# Mutating a minibinder against glutamyl-tRNA amidotransferase

The surface this binder covers on glutamyl-tRNA amidotransferase from Petrachloros mirabilis is a patchwork of loops, short strands and helices, mixing hydrophobic side chains with exposed backbone and several glutamates. The 67-residue minibinder meets it with three helices, connecting loops and a C-terminal tail.

Target sequence: MPTETVCLAVNGTLMRGLALNANFLALGATFAAETVTAPIYRLWSIEEGYPAMQRVSQGGAAIALELWQLPVASLATLLEQEPPGLCVGKVHLANGEAVLGIVAEAITCEGQLDITPWGGWRAYIDAPALSPPAPSR

Starting binder: QEYSDEDFERFLREFIRRMFPRENRRKYERELREGRLPRRQRRQFEFIYRRYLEQGGRDIDRLFFFA

The two are predicted to dock like this:
């Protein structure tokens, strides 16, 4: 029987070329597309180790995503290994569709750095160390 | 949790070799050798190293998922 898969939107360390993508590939995940969310999300850096995305009522932005096909059996393994406070929910894409994706409980983001202005984890984590910070107004 | 820079960088060289595709490996290996690894990327690797130590420091490729 062919392996049944589900589409999963990811926004962090599981994306192509990032630190834990190899673990995602080991679960049988295959890359499908790049896209962005609808402009109703914000993103936080959790202890500088991973991002957490949350739908918000105000101040939302589009957040960079990747869409992957993941075997249905692997989804439980993924969720069991995720940090507390990261969950699967329906993520709204800029094109108007909703897909399963990684989202965060509100408590996970409390006290953490809001990195929404960078537009995504890849842009945030890859920023050059030699660039000065933007001037304050 | 205390660890030496030497131990962290030894871990990091092996982690980069095992966990990244060839193109990214070359980039990070060069950046590490030249002392130019981006600060945020270094902090993420430090976060991963602390988790590795908490698990006994035995198997780099254990399944970690930080979506």
């Amino acid at each position: 029987m062919p392996t049944e898969t589900v589409c999963l939107a990811v926004n962090g360390t599981l994306m192509r070329g990032l630190a834990l993508n190899a673990n995602f590939l080991a679960l049988g995940a295959t890359f499908a597309a790049e896209t962005v969310t609808a402009p109703i999300y914000r993103l936080w850096s959790i202890e500088e180790g991973y991002p957490a995305m949350q739908r918000v009522s105000q101040g939302g932005a589009a957040i960079a995503l990747e869409l992957w096909q993941l075997p249905v059996a692997s989804l439980a393994t993924l969720l069991e290994q995720e940090p507390p406070g990261l969950c699967v929910g329906k993520v709204h894409l800029a094109n108007g569709e909703a897909v399963l994706g990684i989202v965060a409980e509100a408590i996970t983001c409390e006290g953490q750095l809001d990195i929404t202005p960078w537009g995504g984890w890849r842009a945030y984590i890859d920023a050059p160390a030699l660039s000065p910070p933007a001037p304050s107004r | 949790q205390e660890y030496s820079d030497e131990d962290f960088e030894r871990f990091l060289r092996e982690f980069i070799r095992r966990m990244f595709p060839r193109e990214n490996r070359r980039k990070y290996e060069r950046e590490l050798r030249e002392g130019r690894l981006p600060r945020r990327q270094r902090r993420q690797f430090e976060f991963i190293y602390r988790r590795y130590l908490e698990q006994g420091g035995r198997d780099i490729d254990r399944l970690f998922f930080f979506a």

All structures and outcomes here come from computation, not experiment. Each round mutates the template, the best design so far, and its mutations carry forward only if they improve on it.

## Round 1: F20L and Y28F

Should the F20L, Y28F variant bind worse than the template?

Yes, it is predicted to bind worse. The binder's loop residue F20 lies against target G17, L18 and A19, while leucine reaches only A19. In helix 2, Y28F loses a faint touch on target G17. Reduced coverage of this loop may explain the drop, though the mutations are not separated.

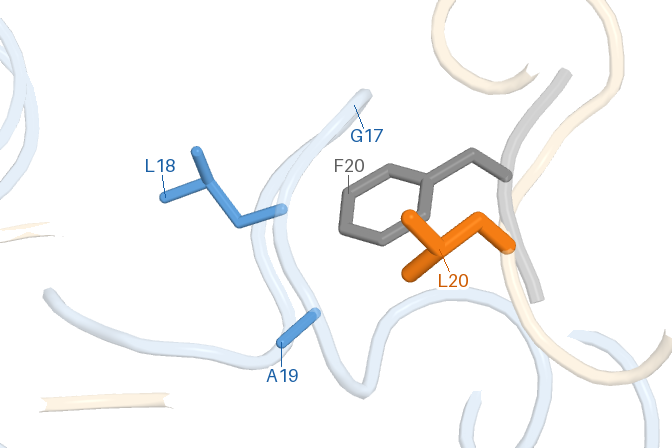
F20L beside target G17, L18 and A19, with the old side chain gray, the new one orange and target residues blue. Throughout, dashed lines are the polar contacts of just the one model drawn; only those that persist from model to model count as bonds in the text.

## Round 2: L37Q and D61E

What do L37Q and D61E do to complex formation?

They are predicted to leave it unaffected. Binder loop position 37 has no lasting target contact with either residue, and both acids at 61 only graze target N23.

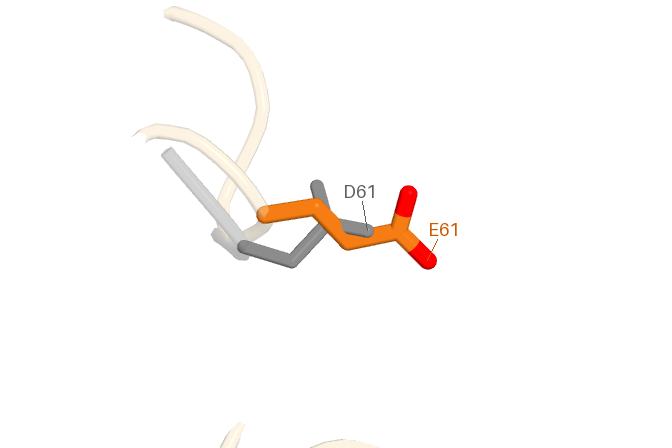
D61E, with no target residue near enough to draw.

## Round 3: D61R

Does D61R raise, lower or preserve binding?

It raises predicted binding and enters the template. The arginine, in the binder's tail, brushes target A22 as well as N23. Such light contacts explain little. Since glutamate made no apparent difference, reversing the charge may be what helps.

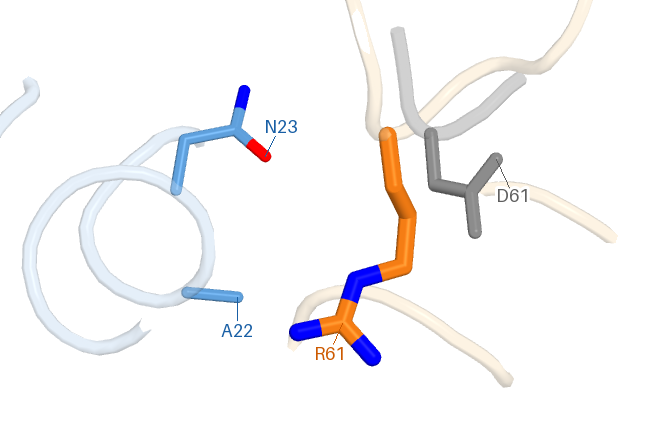
D61R with target A22 and N23.

## Round 4: R51K and A67G

Does the R51K, A67G variant bind better or worse than the template?

Neither, according to the prediction. Binder position 51, in helix 3, stays clear of the target. At the C-terminus, glycine gives up alanine's contact with target P51 and backbone hydrogen bond to N11, but keeps those to G12 and E82, which apparently suffice.

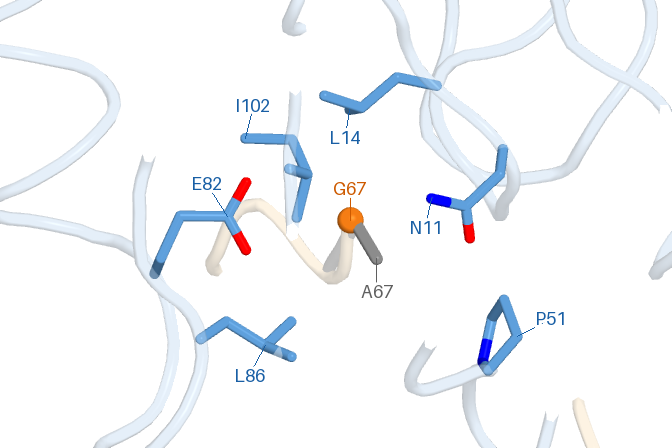
A67G among target N11, L14, P51, E82, L86 and I102.

## Round 5: F20N and R43H

Is binding enhanced by F20N with R43H?

No, predicted binding is diminished. Small, polar asparagine only skims the target where binder F20 covered G17 through A19. In helix 3, histidine barely reaches target E48, an acid that suited R43's positive charge. Either loss could be responsible.

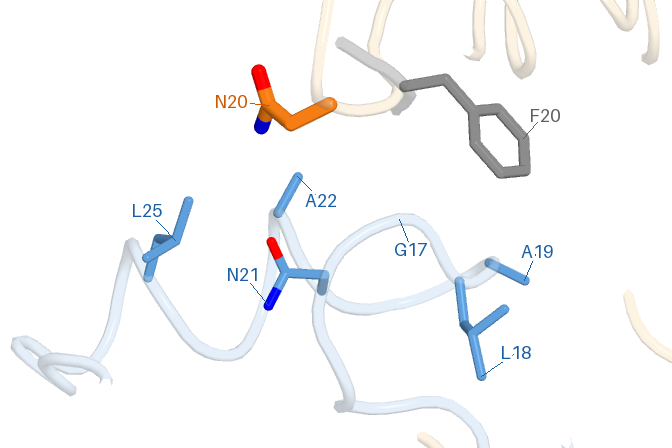
F20N near target G17, L18, A19, N21, A22 and L25.

## Round 6: F45Y and L63Q

Should F45Y with L63Q weaken binding?

No, it should stay about the same in the model. Both binder positions are peripheral: either ring at 45, in helix 3, grazes target A19, and either tail residue at 63 grazes target Q81. That probably leaves room for polar groups.

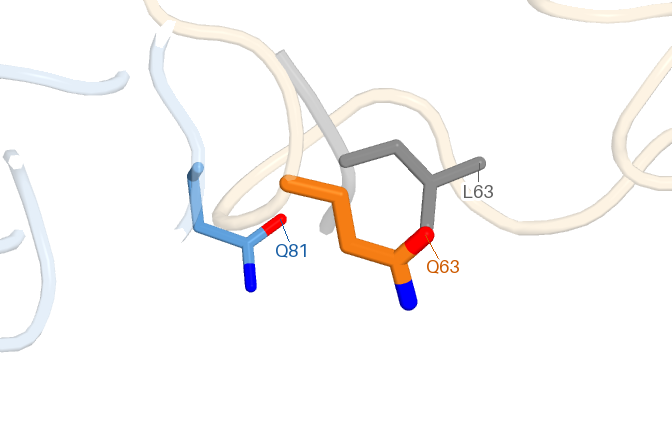
L63Q beside target Q81.

## Round 7: F66Y

How does F66Y affect complex formation?

No appreciable change is predicted. Like phenylalanine, tyrosine in the binder's tail nestles against target T13, L20, Y50 and P83 and bonds to T13 through its backbone. The hydroxyl adds no new partner.

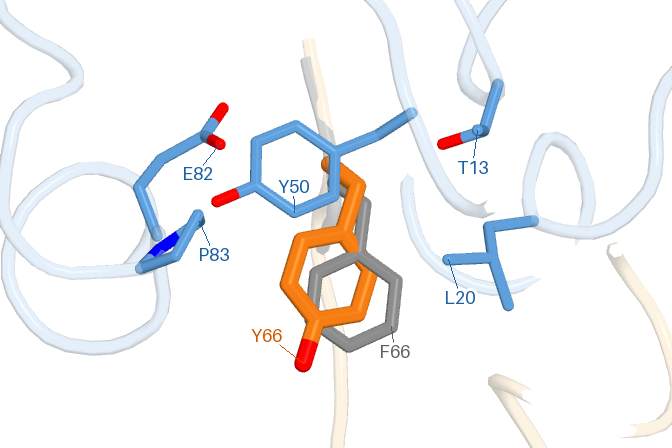
F66Y among target T13, L20, Y50, E82 and P83.

## Round 8: M19K

Is binding raised, lowered or preserved by M19K?

It is predicted to be lowered. The binder's M19, in helix 1, rests on target A22, whereas lysine hydrogen-bonds to target N23. A polar bond that competes with water may not repay the lost hydrophobic contact.

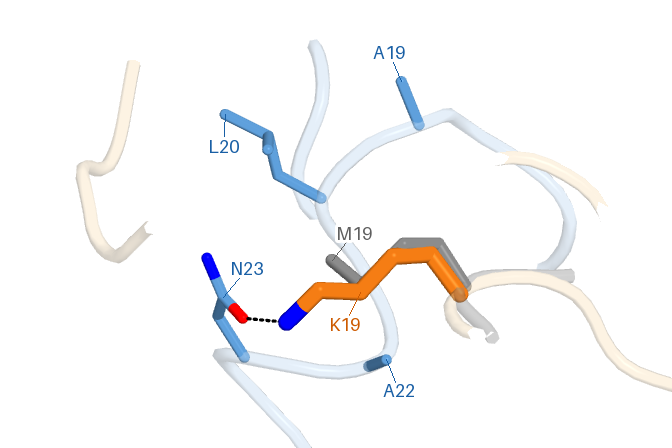
M19K near target A19, L20, A22 and N23.

## Round 9: N24T

Does the N24T variant hold the target more tightly or more loosely than the template?

Neither, as the modelled binding is about the same. At this position in binder helix 2, one small polar residue replaces another, and both scarcely reach target G17.

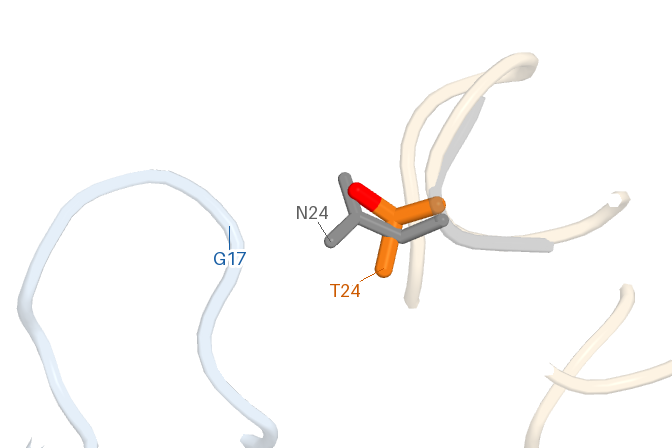
N24T beside target G17.

## Round 10: N24L and F64W

Do N24L and F64W enhance binding?

Yes, predicted binding is enhanced, and both join the template. The binder's L24 settles against target G17, which asparagine only brushed. In the tail, W64 keeps phenylalanine's contact with target L20 and backbone bond to N23. Both offer more nonpolar surface, but neither can be credited alone.

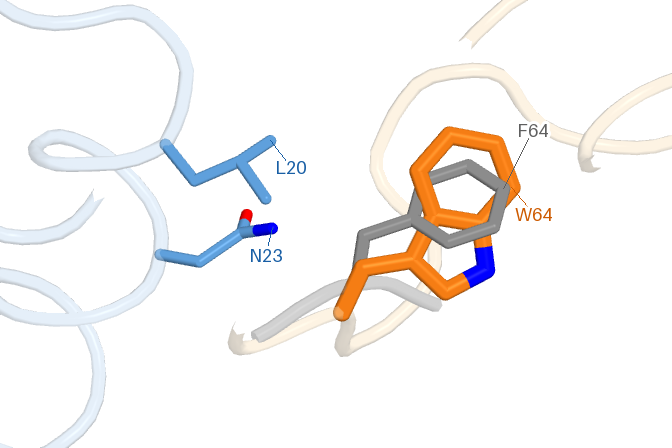
F64W with target L20 and N23.

## Round 11: L24R and F45Y

Should the L24R, F45Y variant bind worse than the template?

Yes, worse binding is expected. Binder R24 still lies on target G17 and adds a hydrogen bond to its backbone, while Y45 grazes target A19 as phenylalanine did. Since F45Y seemed tolerated in round 6, arginine is the likelier cause, perhaps because its charge is partly buried.

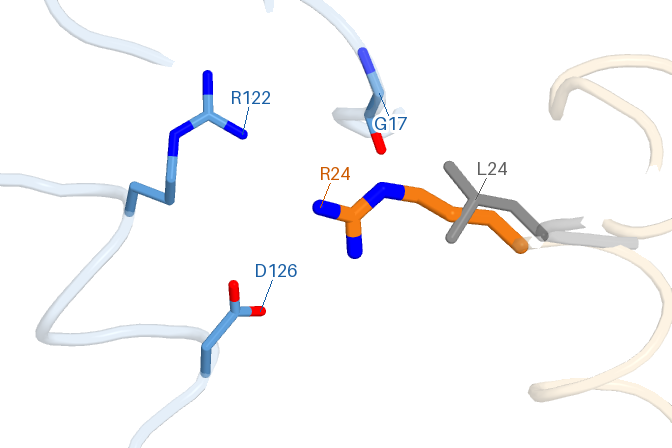
L24R with target G17, R122 and D126.

## Round 12: Q41D

What happens to complex formation with Q41D?

It is predicted to be strongly disfavored. In binder helix 3, Q41 only grazes target I125, and aspartate makes no stable contact. Nearby, binder R40 loses target W118 and binder Q44 loses target W121. The acid may unsettle this helix's seating, possibly through repulsion from target D126.

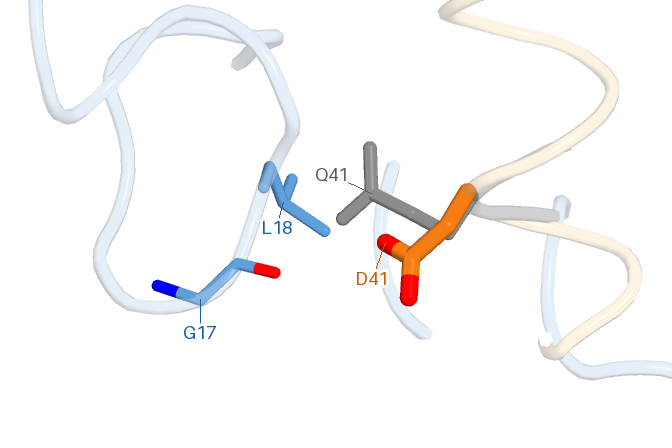
Q41D with target G17 and L18, the old binder overlaid on the new pose.

## Round 13: I48L

Does I48L raise, lower or preserve binding?

It preserves predicted binding. In binder helix 3, isoleucine brushes target A19, and the similarly sized leucine brushes A19 and L20.

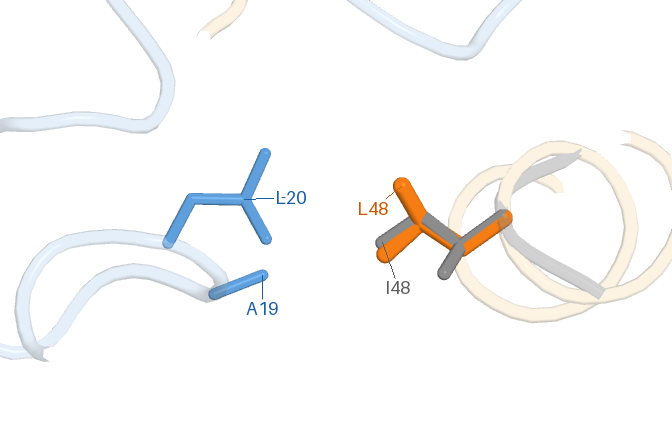
I48L near target A19 and L20.

## Round 14: F15M and F66W

Is the F15M, F66W variant a better or worse binder?

Far worse, by prediction. In binder helix 1, methionine loses F15's hold on target A19. The bulkier W66 keeps its backbone bonds but no longer lies against target T13, and binder R40 leaves target W118. The blame cannot be divided between the mutations.

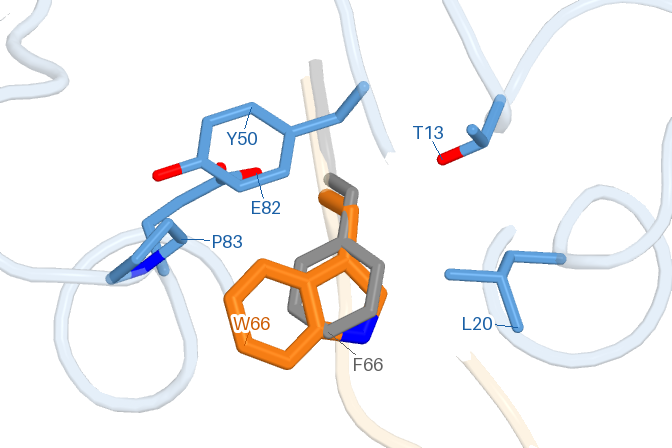
F66W among target T13, L20, Y50, E82 and P83.

## Round 15: Y28L

Is binding enhanced by Y28L?

No, it is essentially unaltered in the model. In binder helix 2, L28 meets target P128 where tyrosine had no lasting contact, and L24 gains target P128 and L130. These contacts near the target's C-terminus seem to add little.

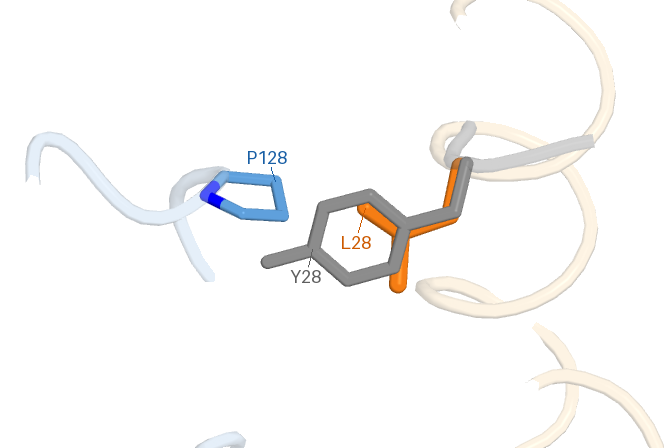
Y28L beside target P128.

## Round 16: R39I and R40K

Should R39I with R40K weaken binding?

No, predicted binding is about the same. In binder helix 3, R39I removes a faint touch on target A129. K40 loses arginine's contact with target W118 but still lies along Y124 and I125 and bonds to Y124's backbone, so either long basic residue seems to serve.

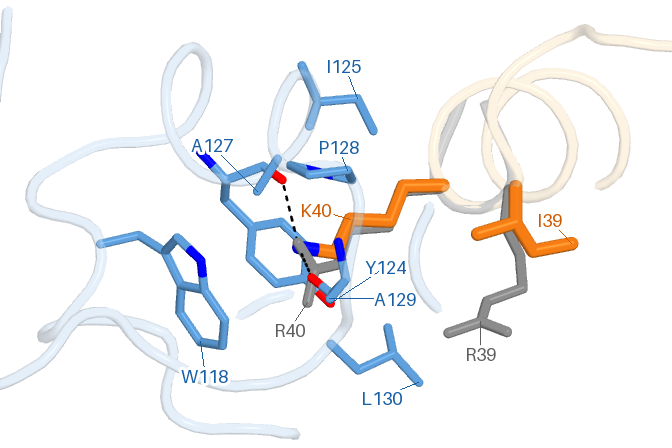
R40K and R39I near target W118, Y124, I125 and A127 through L130.

## Round 17: F15L and W64D

How do F15L and W64D affect complex formation?

It is predicted to be disfavored. Binder L15, like methionine earlier, fails to hold target A19. Binder D64 only skims target L20, a poor partner for an acid, and loses the backbone bond to N23. New contacts elsewhere in the tail apparently do not compensate, and either mutation could be responsible.

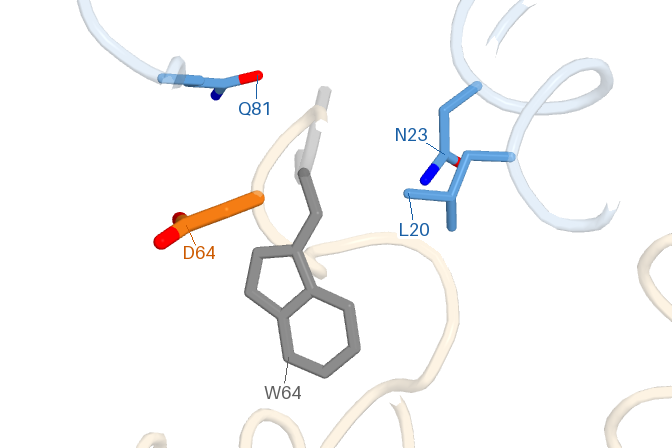
W64D with target L20, N23 and Q81.

## What this target wants

The best design carries D61R, N24L and F64W, and is predicted to bind better than the start, with a confidently modelled interface.

Final binder: QEYSDEDFERFLREFIRRMFPRELRRKYERELREGRLPRRQRRQFEFIYRRYLEQGGRDIRRLWFFA

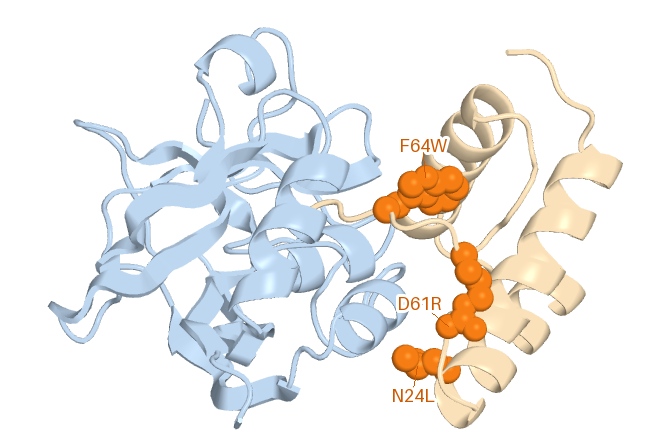
The final complex, with the target pale blue, the binder pale orange and side chains that differ from the start as orange spheres.

Over the target's G17 to A22 stretch, the predictions favor nonpolar cover: phenylalanine at binder positions 15 and 20, methionine at 19 and leucine at 24.

In binder helix 3, they favor arginine or lysine at 40 against target Y124 and I125, and retaining Q41 and R43. Binder Q44 and F47, never mutated, cover the surface around target G49.

In the binder's tail, they favor arginine at 61, an aromatic at 64 against target L20, and phenylalanine or tyrosine at 66. The untested F65 lies among target L14, L27 and L78, while the last two residues bond through their backbone to target N11, G12, T13 and E82.

The predictions argue against aspartate at binder position 41 and lysine at 19. Less certainly, because these mutations came in pairs, they disfavor losing the rings at 15 or 20, arginine at 24, histidine at 43, aspartate at 64 and tryptophan at 66.